Mutating an antibody against holo-[acyl-carrier-protein] synthase

A proline at the head of a helix, with a valine beside it, marked a nonpolar spot on a largely polar face of bacterial holo-[acyl-carrier-protein] synthase. This face was the target of an antibody variable fragment. All structures and binding effects described here were predicted by computation, and none is an experimental result.

Target sequence: MIYGTGVDIIEIKRIQNSLTKFSPRFEEKVFTDNEIRYCQSQADPVKHFAARFAVKEAVSKSLGTGISKEVGLKDIEVVNQDSGKPLVVMNGQGKKLFEKLNLKCIHISISHDKHYAIAQAIAEQ

Starting antibody: VH: EVQLVQSGAEVKKPGSSVKVSCKASGGIFRGQTISWVRQAPGQGLEWMGVIGPGFGLINYAQKFQGRVTITADESTSTAYMELSSLRSEDTAVYYCARHLRLPTTIVYWGQGTLVTVSS VL: NFMLTQPHSVSESPGKTVTISCTRSSGSIDDQYVQWYQQRPGSAPTTVIYENKKRPSGVPDRFSGSIDSSSNSASLTISGLKTEDEADYYCQSWDYSDMVVVFGGGTKLTVL

Co-folded model of the target and the binder:
């Protein structure tokens, strides 16, 4: 059963500007240490950061809350499988909300071009 | 493991230019962030600028703006610092240094390159 | 830009403890991480503390870093001083408003 859906689109240049002008406060506020380590190991780190930002926004929308006290940006963690497939793990207060809503999982899909990243989330109950 | 290997010492005349290289290993070069720092004899550390190719980051200290150019060649995993219009005051050891986190934390240092500017 | 001010020199006997200060002139020392570098004569700098208090692999735990918000300063503390600790020490931080790296002026540590 679908509890909710969310979608978000982000301009990659916006993330590039934040990373270069407000480091490390921007990335430490938004991303987990694991996410930062993964993105910074990639040939195109800005694209990977942008994709994760879009996922966090899309997931928060799928829960009906947006980013809030109940679900912060760092509560929504993107983890890559060995295959490179991205998955969402809910942590902290976001995990408590996930359990309260009796969710089974949150499905995500990511697409991007040169200028934009888009993410879709489906919260399954 | 991170290694930064710099080009050898140079002797230059006033008014000329110098280009120092810094070959980086340990990870994908495009994702790395490299600063250039110099040290005149008996003086402290002086930051010159930074490049982070995968972030579109290039920035220079105001003192060197207009004289310094920092570039990167991803195919050879090499950063370059070129300083033009050399003066005797530019005699220094030039270091490249790799950041752990963009752009705040310098952690890994090259061995240094002595540039001597004399007539 | 802010400045980072260090004492010009400090000295202490082997086995004792020394603290080197690094005071930020404007804005808060808490705004950005502070690093500490050791430089022996004729050598490149090496990192002894990063991100306020973390030690790279191979740096002994007698090196420690701290932040004092009330004095707007960072400190490097070296306990159990050894003659090999005689070196110049630099603090470093980031000025995000101008996007520049800021170094302290350096402190010459003399071990007796």
């Amino acid at each position: 059963m679908i509890y909710g859906t969310g979608v978000d689109i982000i301009e990659i240049k916006r993330i590039q500007n934040s990373l270069t002008k407000f480091s490390p406060r921007f990335e430490e506020k938004v991303f987990t240490d694991n996410e930062i380590r993964y993105c910074q190991s990639q040939a195109d780190p800005v694209k990977h950061f942008a994709a994760r930002f879009a996922v966090k926004e899309a997931v928060s929308k799928s829960l009906g809350t947006g980013i809030s006290k109940e679900v912060g940006l760092k509560d929504i963690e993107v983890v890559n499988q060995d295959s490179g497939k991205p998955l969402v793990v809910m942590n902290g207060q976001g995990k408590k909300l996930f359990e309260k809503l009796n969710l089974k999982c949150i499905h995500i899909s990511i697409s991007h071009d040169k200028h934009y990243a888009i993410a879709q989330a489906i919260a399954e109950q | 493991e991170v290694q930064l290997v710099q080009s050898g010492a140079e002797v230059k005349k006033p008014g000329s230019s110098v280009k120092v290289s810094c070959k980086a290993s340990g990870g994908i070069f495009r994702g790395q962030t490299i600063s250039w720092v110099r040290q005149a004899p008996g003086q402290g550390l002086e930051w010159m600028g930074v490049i982070g190719p995968g972030f579109g980051l290039i920035n220079y200290a105001q003192k060197f703006q207009g004289r310094v150019t920092i570039t990167a060649d991803e195919s050879t995993s090499t950063a370059y610092m070129e300083l033009s219009s050399l003066r005797s005051e530019d005699t220094a050891v030039y270091y490249c240094a790799r950041h752990l986190r963009l752009p705040t934390t310098i952690v890994y240092w090259g061995q240094g390159t002595l540039v001597t500017v004399s007539s | 830009n802010f400045m980072l001010t260090q004492p010009h020199s400090v000295s202490e006997s082997p086995g004792k403890t020394v603290t080197i200060s690094c005071t930020r002139s404007s804005g808060s020392i808490d705004d950005q991480y502070v690093q500490w570098y050791q430089q022996r004569p004729g050598s490149a700098p090496t990192t002894v503390i990063y991100e306020n208090k973390k030690r790279p692999s191979g740096v002994p735990d007698r090196f420690s870093g701290s932040i004092d918000s009330s004095s707007n300063s960072a400190s490097l503390t070296i306990s159990g001083l050894k003659t090999e600790d005689e070196a110049d020490y630099y603090c470093q931080s980031w000025d995000y408003s101008d996007m520049v790296v800021v170094f302290g002026g350096g402190t010459k540590l003399t071990v007796l």

Residues were numbered sequentially along each chain, without an antibody numbering scheme. In the starting model, the first two heavy-chain binding loops lay against target A43, P45 and V46, with the second also reaching Q16, L19 and T20. The third heavy-chain loop and the light chain met the target mainly between T20 and E28. Each trial was built on the best design so far, the incumbent, and compared with it.

Trial 1 made the heavy-chain mutation F55H in the second loop. The phenylalanine had rested against target L19, P45 and V46, with its backbone hydrogen-bonded to Q16. The mutation was predicted to destabilize the complex. No reliable pose emerged, but a smaller, more polar ring plausibly suited those nonpolar side chains less well.

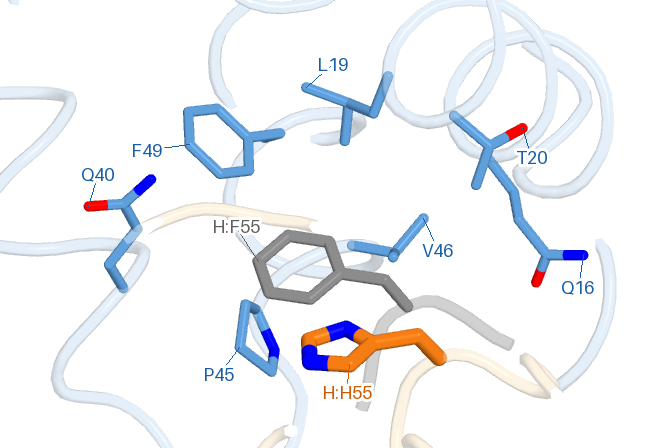
Heavy-chain F55H near target L19, P45 and V46, with the old side chain gray, the new one orange and target residues blue. The close-ups each come from a single predicted structure, whose polar contacts are dashed; the description keeps to bonds found in a majority of the models.

Trial 2 introduced heavy-chain R30I in the first loop, where arginine had lain against target A43 and hydrogen-bonded to its backbone. A large destabilization was predicted. The variant could not be placed with confidence, although one possible cause was that an isoleucine side chain cannot donate a hydrogen bond.

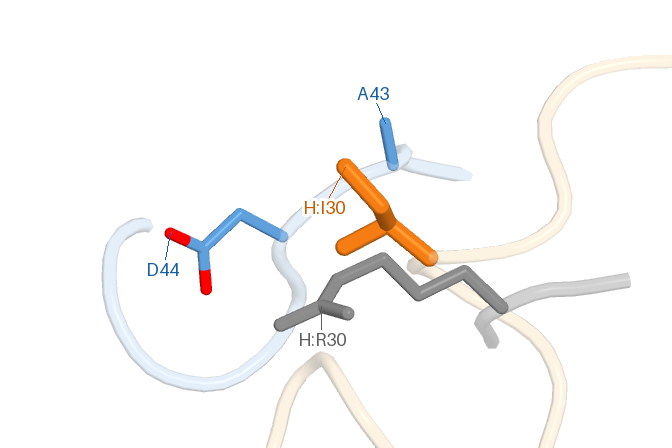
Heavy-chain R30I beside target A43 and D44.

Trial 3 turned to the third light-chain loop with Y96S, replacing a tyrosine that had only grazed target K21, S23 and R25. This was predicted to stabilize the complex, and the variant became the incumbent. Serine merely brushed target K21, so no new contact explained the gain. Perhaps the ring had taken up room while contributing little.

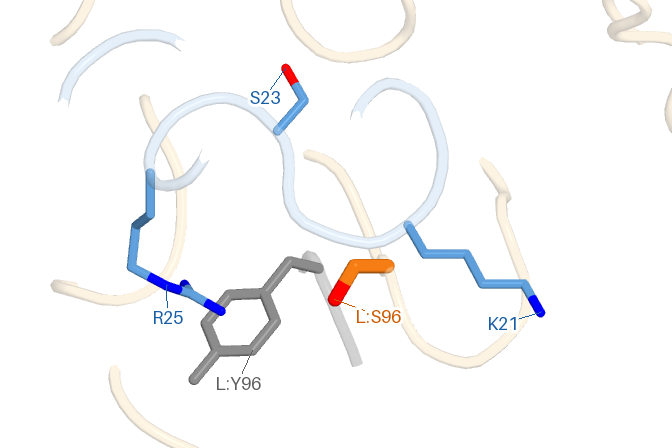
Light-chain Y96S with target K21, S23 and R25.

Trial 4 tested heavy-chain R30I on the new incumbent, in which the arginine simply leaned on target A43. The prediction was a less stable complex. Isoleucine kept that contact and light-chain M99 gained one with target T20, but heavy-chain I28 parted from A43. Both trials at this position suggested that a flexible, polar side chain suited the target loop better than a branched hydrocarbon.

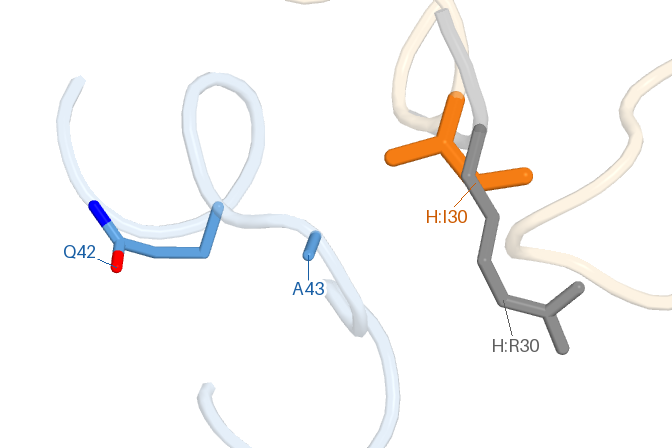
Heavy-chain R30I next to target Q42 and A43.

Trial 5 added a methyl group to the second heavy-chain loop through G54A. The glycine had skimmed target A43, D44, P45 and V46. Alanine was predicted to destabilize the complex, even though it packed against target P45. The methyl may have crowded a close approach, or the loop may have needed a backbone conformation that glycine adopts more easily.

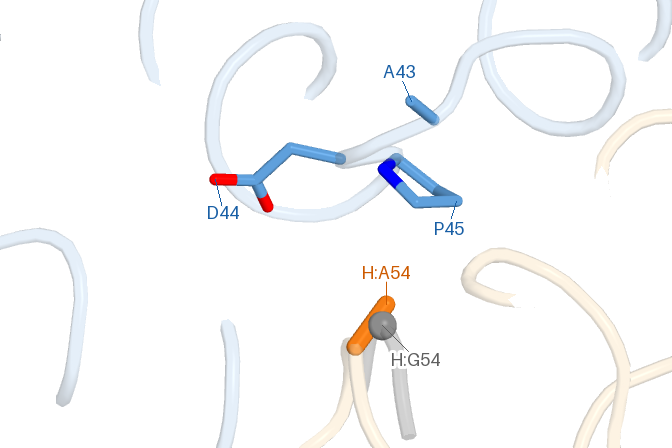
Heavy-chain G54A facing target A43, D44 and P45.

Trial 6 combined L102H in the third heavy-chain loop with Q32Y in the first light-chain loop. The leucine had touched target L19, and the glutamine had hydrogen-bonded to the backbone of target S23. Together the mutations were predicted to stabilize the complex, and both were carried forward. Histidine formed a hydrogen bond to target T20 and, through its backbone, another to S23, whereas tyrosine made only glancing contact with S23 and P24. Heavy-chain L57 and light-chain M99 also settled against target T20. A closer fit around that threonine may have helped, but neither mutation could be credited alone.

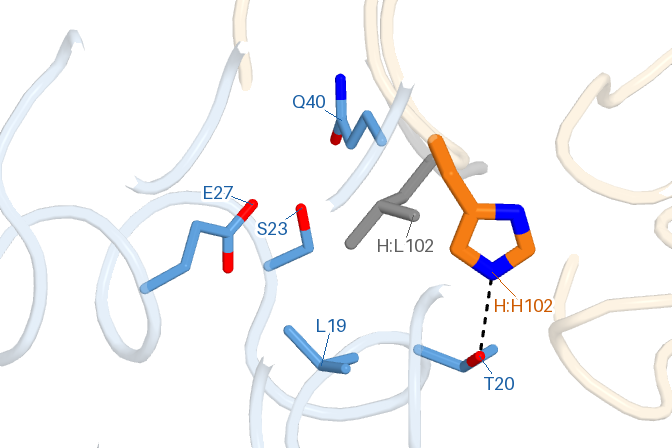
Heavy-chain L102H among target L19, T20, S23, E27 and Q40.

Trial 7 made heavy-chain G54I, at the glycine that still lightly touched target A43 through V46. This was predicted to destabilize the complex severely, and no trustworthy pose was obtained. Alanine had been costly and the larger isoleucine was more so, which implied little room for a side chain.

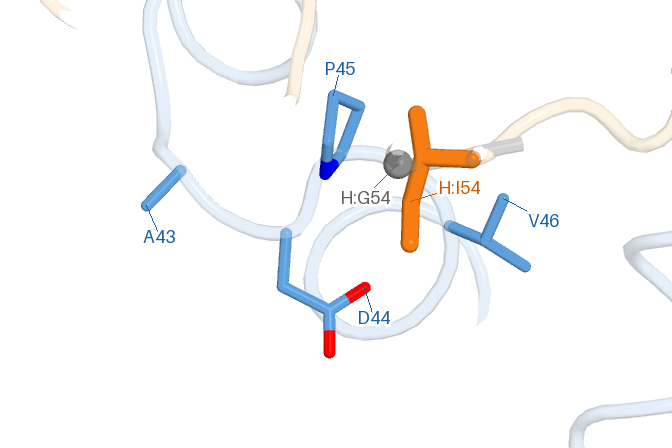
Heavy-chain G54I with target A43, D44, P45 and V46.

Trial 8 placed R101Y in the third heavy-chain loop, where arginine had formed a salt bridge with target E28. The complex was predicted to be far less stable. Tyrosine lay against target R37 and made a backbone hydrogen bond to Q40. Heavy-chain F55 and H102 picked up other contacts, but H102 lost its hydrogen bonds to target T20 and S23. The charge pair had probably helped to position the whole loop.

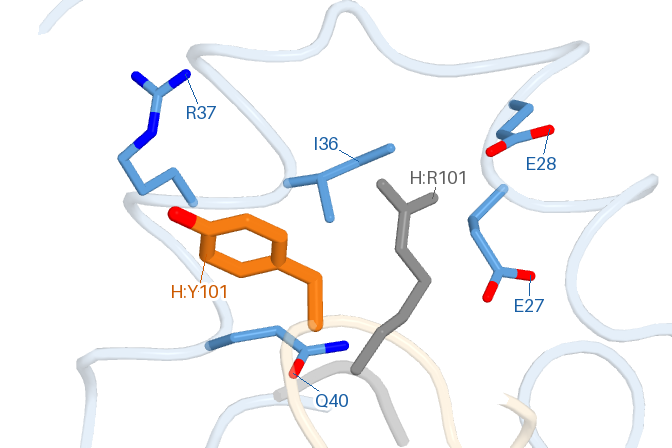
Heavy-chain R101Y near target E27, E28, R37 and Q40.

Trial 9 examined light-chain S96W. In the incumbent, the serine now sat against target K21 and hydrogen-bonded to its backbone. Tryptophan was predicted to destabilize the complex. It contacted target K21 and F22 but gave up the hydrogen bond. With both tyrosine and tryptophan ranking below serine, a small polar residue appeared to fit better than an aromatic one.

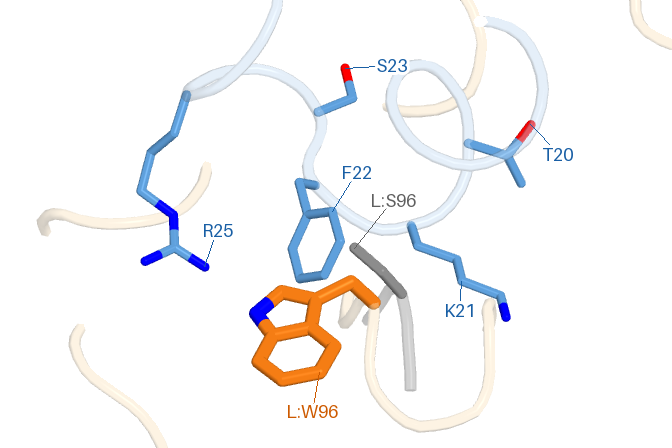
Light-chain S96W alongside target K21, F22 and S23.

Trial 10 brought in heavy-chain P103E, replacing a third-loop proline that had rested on target S23. Strong destabilization was predicted. Glutamate touched target T20 and S23, but heavy-chain L57 and H102 lost their contacts with T20, and heavy-chain L100 lost its backbone hydrogen bond to target Q40. Proline restricts the backbone, and that rigidity had likely kept its neighbors aligned.

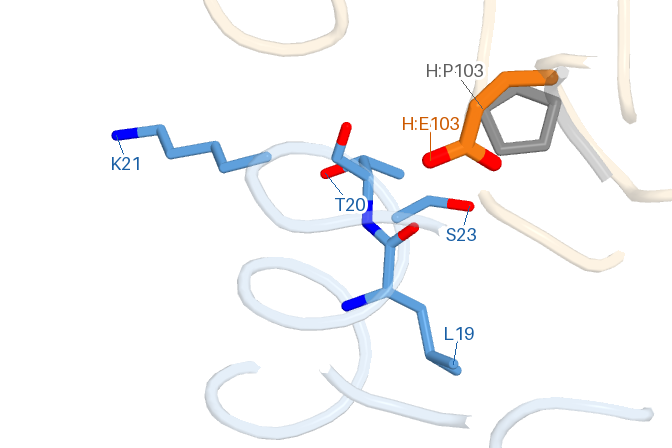
Heavy-chain P103E beside target L19, T20, K21 and S23.

Trial 11 made heavy-chain F55L, exchanging the ring that covered target L19, P45 and V46 for an aliphatic side chain. The mutation was predicted to destabilize the complex greatly. Leucine made a backbone hydrogen bond to target Q16 but lost the packing. The third heavy-chain loop also changed partners, with H102 leaving target T20 and S23 for P24 and E27. Hydrophobicity alone seemed insufficient without the reach and flat face of a ring.

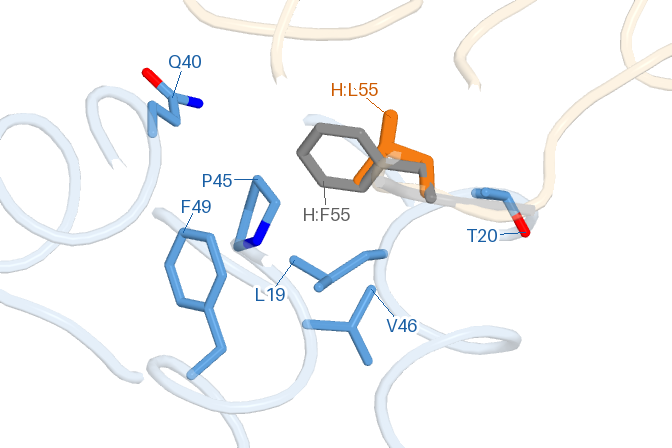
Heavy-chain F55L with target L19, P45, V46 and F49.

Trial 12 tested I28Y in the first heavy-chain loop, where isoleucine had lain against target Q42 and A43. Predicted stability was essentially unchanged, and the incumbent stayed. Tyrosine touched the same residues, suggesting that this target loop accommodated either shape.

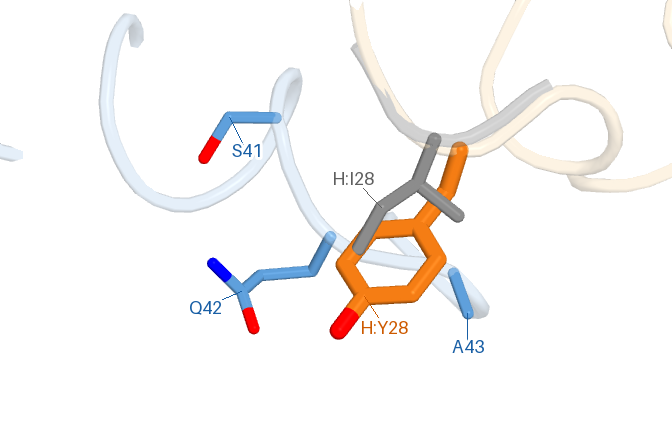
Heavy-chain I28Y next to target S41, Q42 and A43.

Trial 13 introduced G56R in the second heavy-chain loop, at a glycine in faint contact with target Q16. Arginine was predicted to destabilize the complex sharply. The pose was too uncertain for contacts to explain this, though a long, charged side chain might have crowded the interface or distorted the loop.

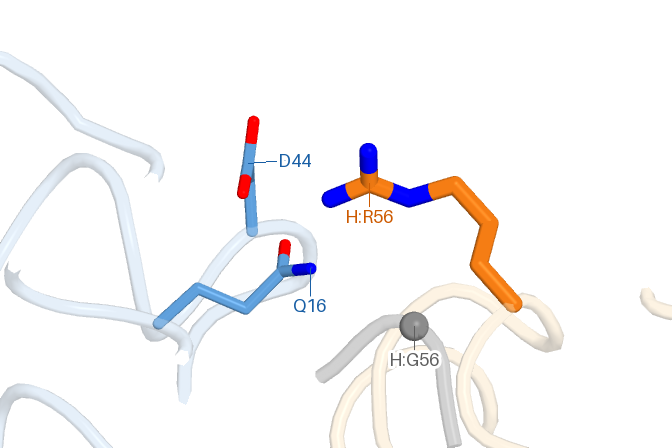
Heavy-chain G56R laid onto the incumbent's pose, with target Q16 and D44.

Trial 14 made heavy-chain H102V. The histidine had hydrogen-bonded to target T20 through its side chain and to S23 through its backbone. A loss of stability was predicted. Valine kept only the backbone bond, while heavy-chain L57 left target T20 and light-chain S96 lost its bond to target K21. This supported a role for histidine's polar ring, without settling how much light-chain Q32Y had contributed earlier.

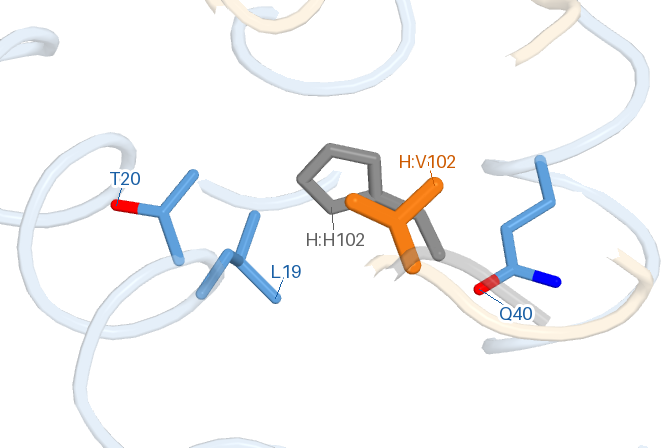
Heavy-chain H102V near target L19, T20 and Q40.

Trial 15 used heavy-chain F55Y to add a hydroxyl to the ring lying on target L19, P45 and V46. This was predicted to stabilize the complex, and the variant became the incumbent. Tyrosine stayed on P45 and V46 but no longer packed against L19, and heavy-chain R101 gained contact with target P24. No hydrogen bond to the hydroxyl appeared, so the contacts did not fully explain the gain. Set beside histidine and leucine, the result pointed to a preference for a six-membered aromatic ring.

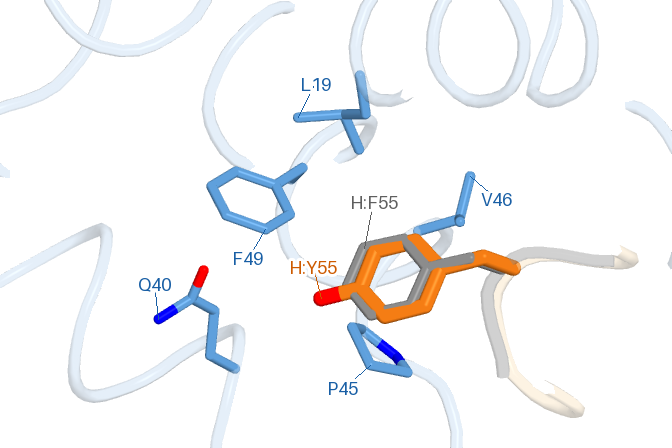
Heavy-chain F55Y among target L19, Q40, P45, V46 and F49.

That variant was the best overall. It carried heavy-chain F55Y and L102H with light-chain Q32Y and Y96S. Its interface was modelled with confidence, and its complex was predicted to be far more stable than the starting one.

Final antibody: VH: EVQLVQSGAEVKKPGSSVKVSCKASGGIFRGQTISWVRQAPGQGLEWMGVIGPGYGLINYAQKFQGRVTITADESTSTAYMELSSLRSEDTAVYYCARHLRHPTTIVYWGQGTLVTVSS VL: NFMLTQPHSVSESPGKTVTISCTRSSGSIDDYYVQWYQQRPGSAPTTVIYENKKRPSGVPDRFSGSIDSSSNSASLTISGLKTEDEADYYCQSWDSSDMVVVFGGGTKLTVL

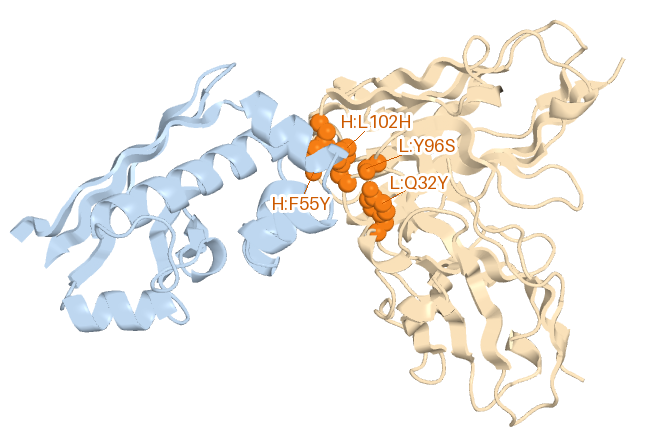
The whole final complex, with the target pale blue, the antibody pale orange and side chains that differ from the start as orange spheres.

Against this target, the predictions favored an aromatic ring at heavy-chain 55, preferably tyrosine, over target P45 and V46, with glycine on either side. They favored arginine at heavy-chain 30 by the backbone of target A43, and at heavy-chain 101 opposite the acidic target E27 and E28. Around target T20, K21 and S23, the preferred set was a hydrogen-bonding histidine at heavy-chain 102, a rigid proline at heavy-chain 103 and a small serine at light-chain 96. Heavy-chain 28 accepted isoleucine or tyrosine, and light-chain Y32 was never tested alone.

The predictions disfavored side chains on the flanking glycines, leucine or histidine at heavy-chain 55, large rings at light-chain 96, and the uncharged replacements tried for either arginine. They also weighed against mutations that loosened the third heavy-chain loop's hold on target T20, even when new contacts formed elsewhere.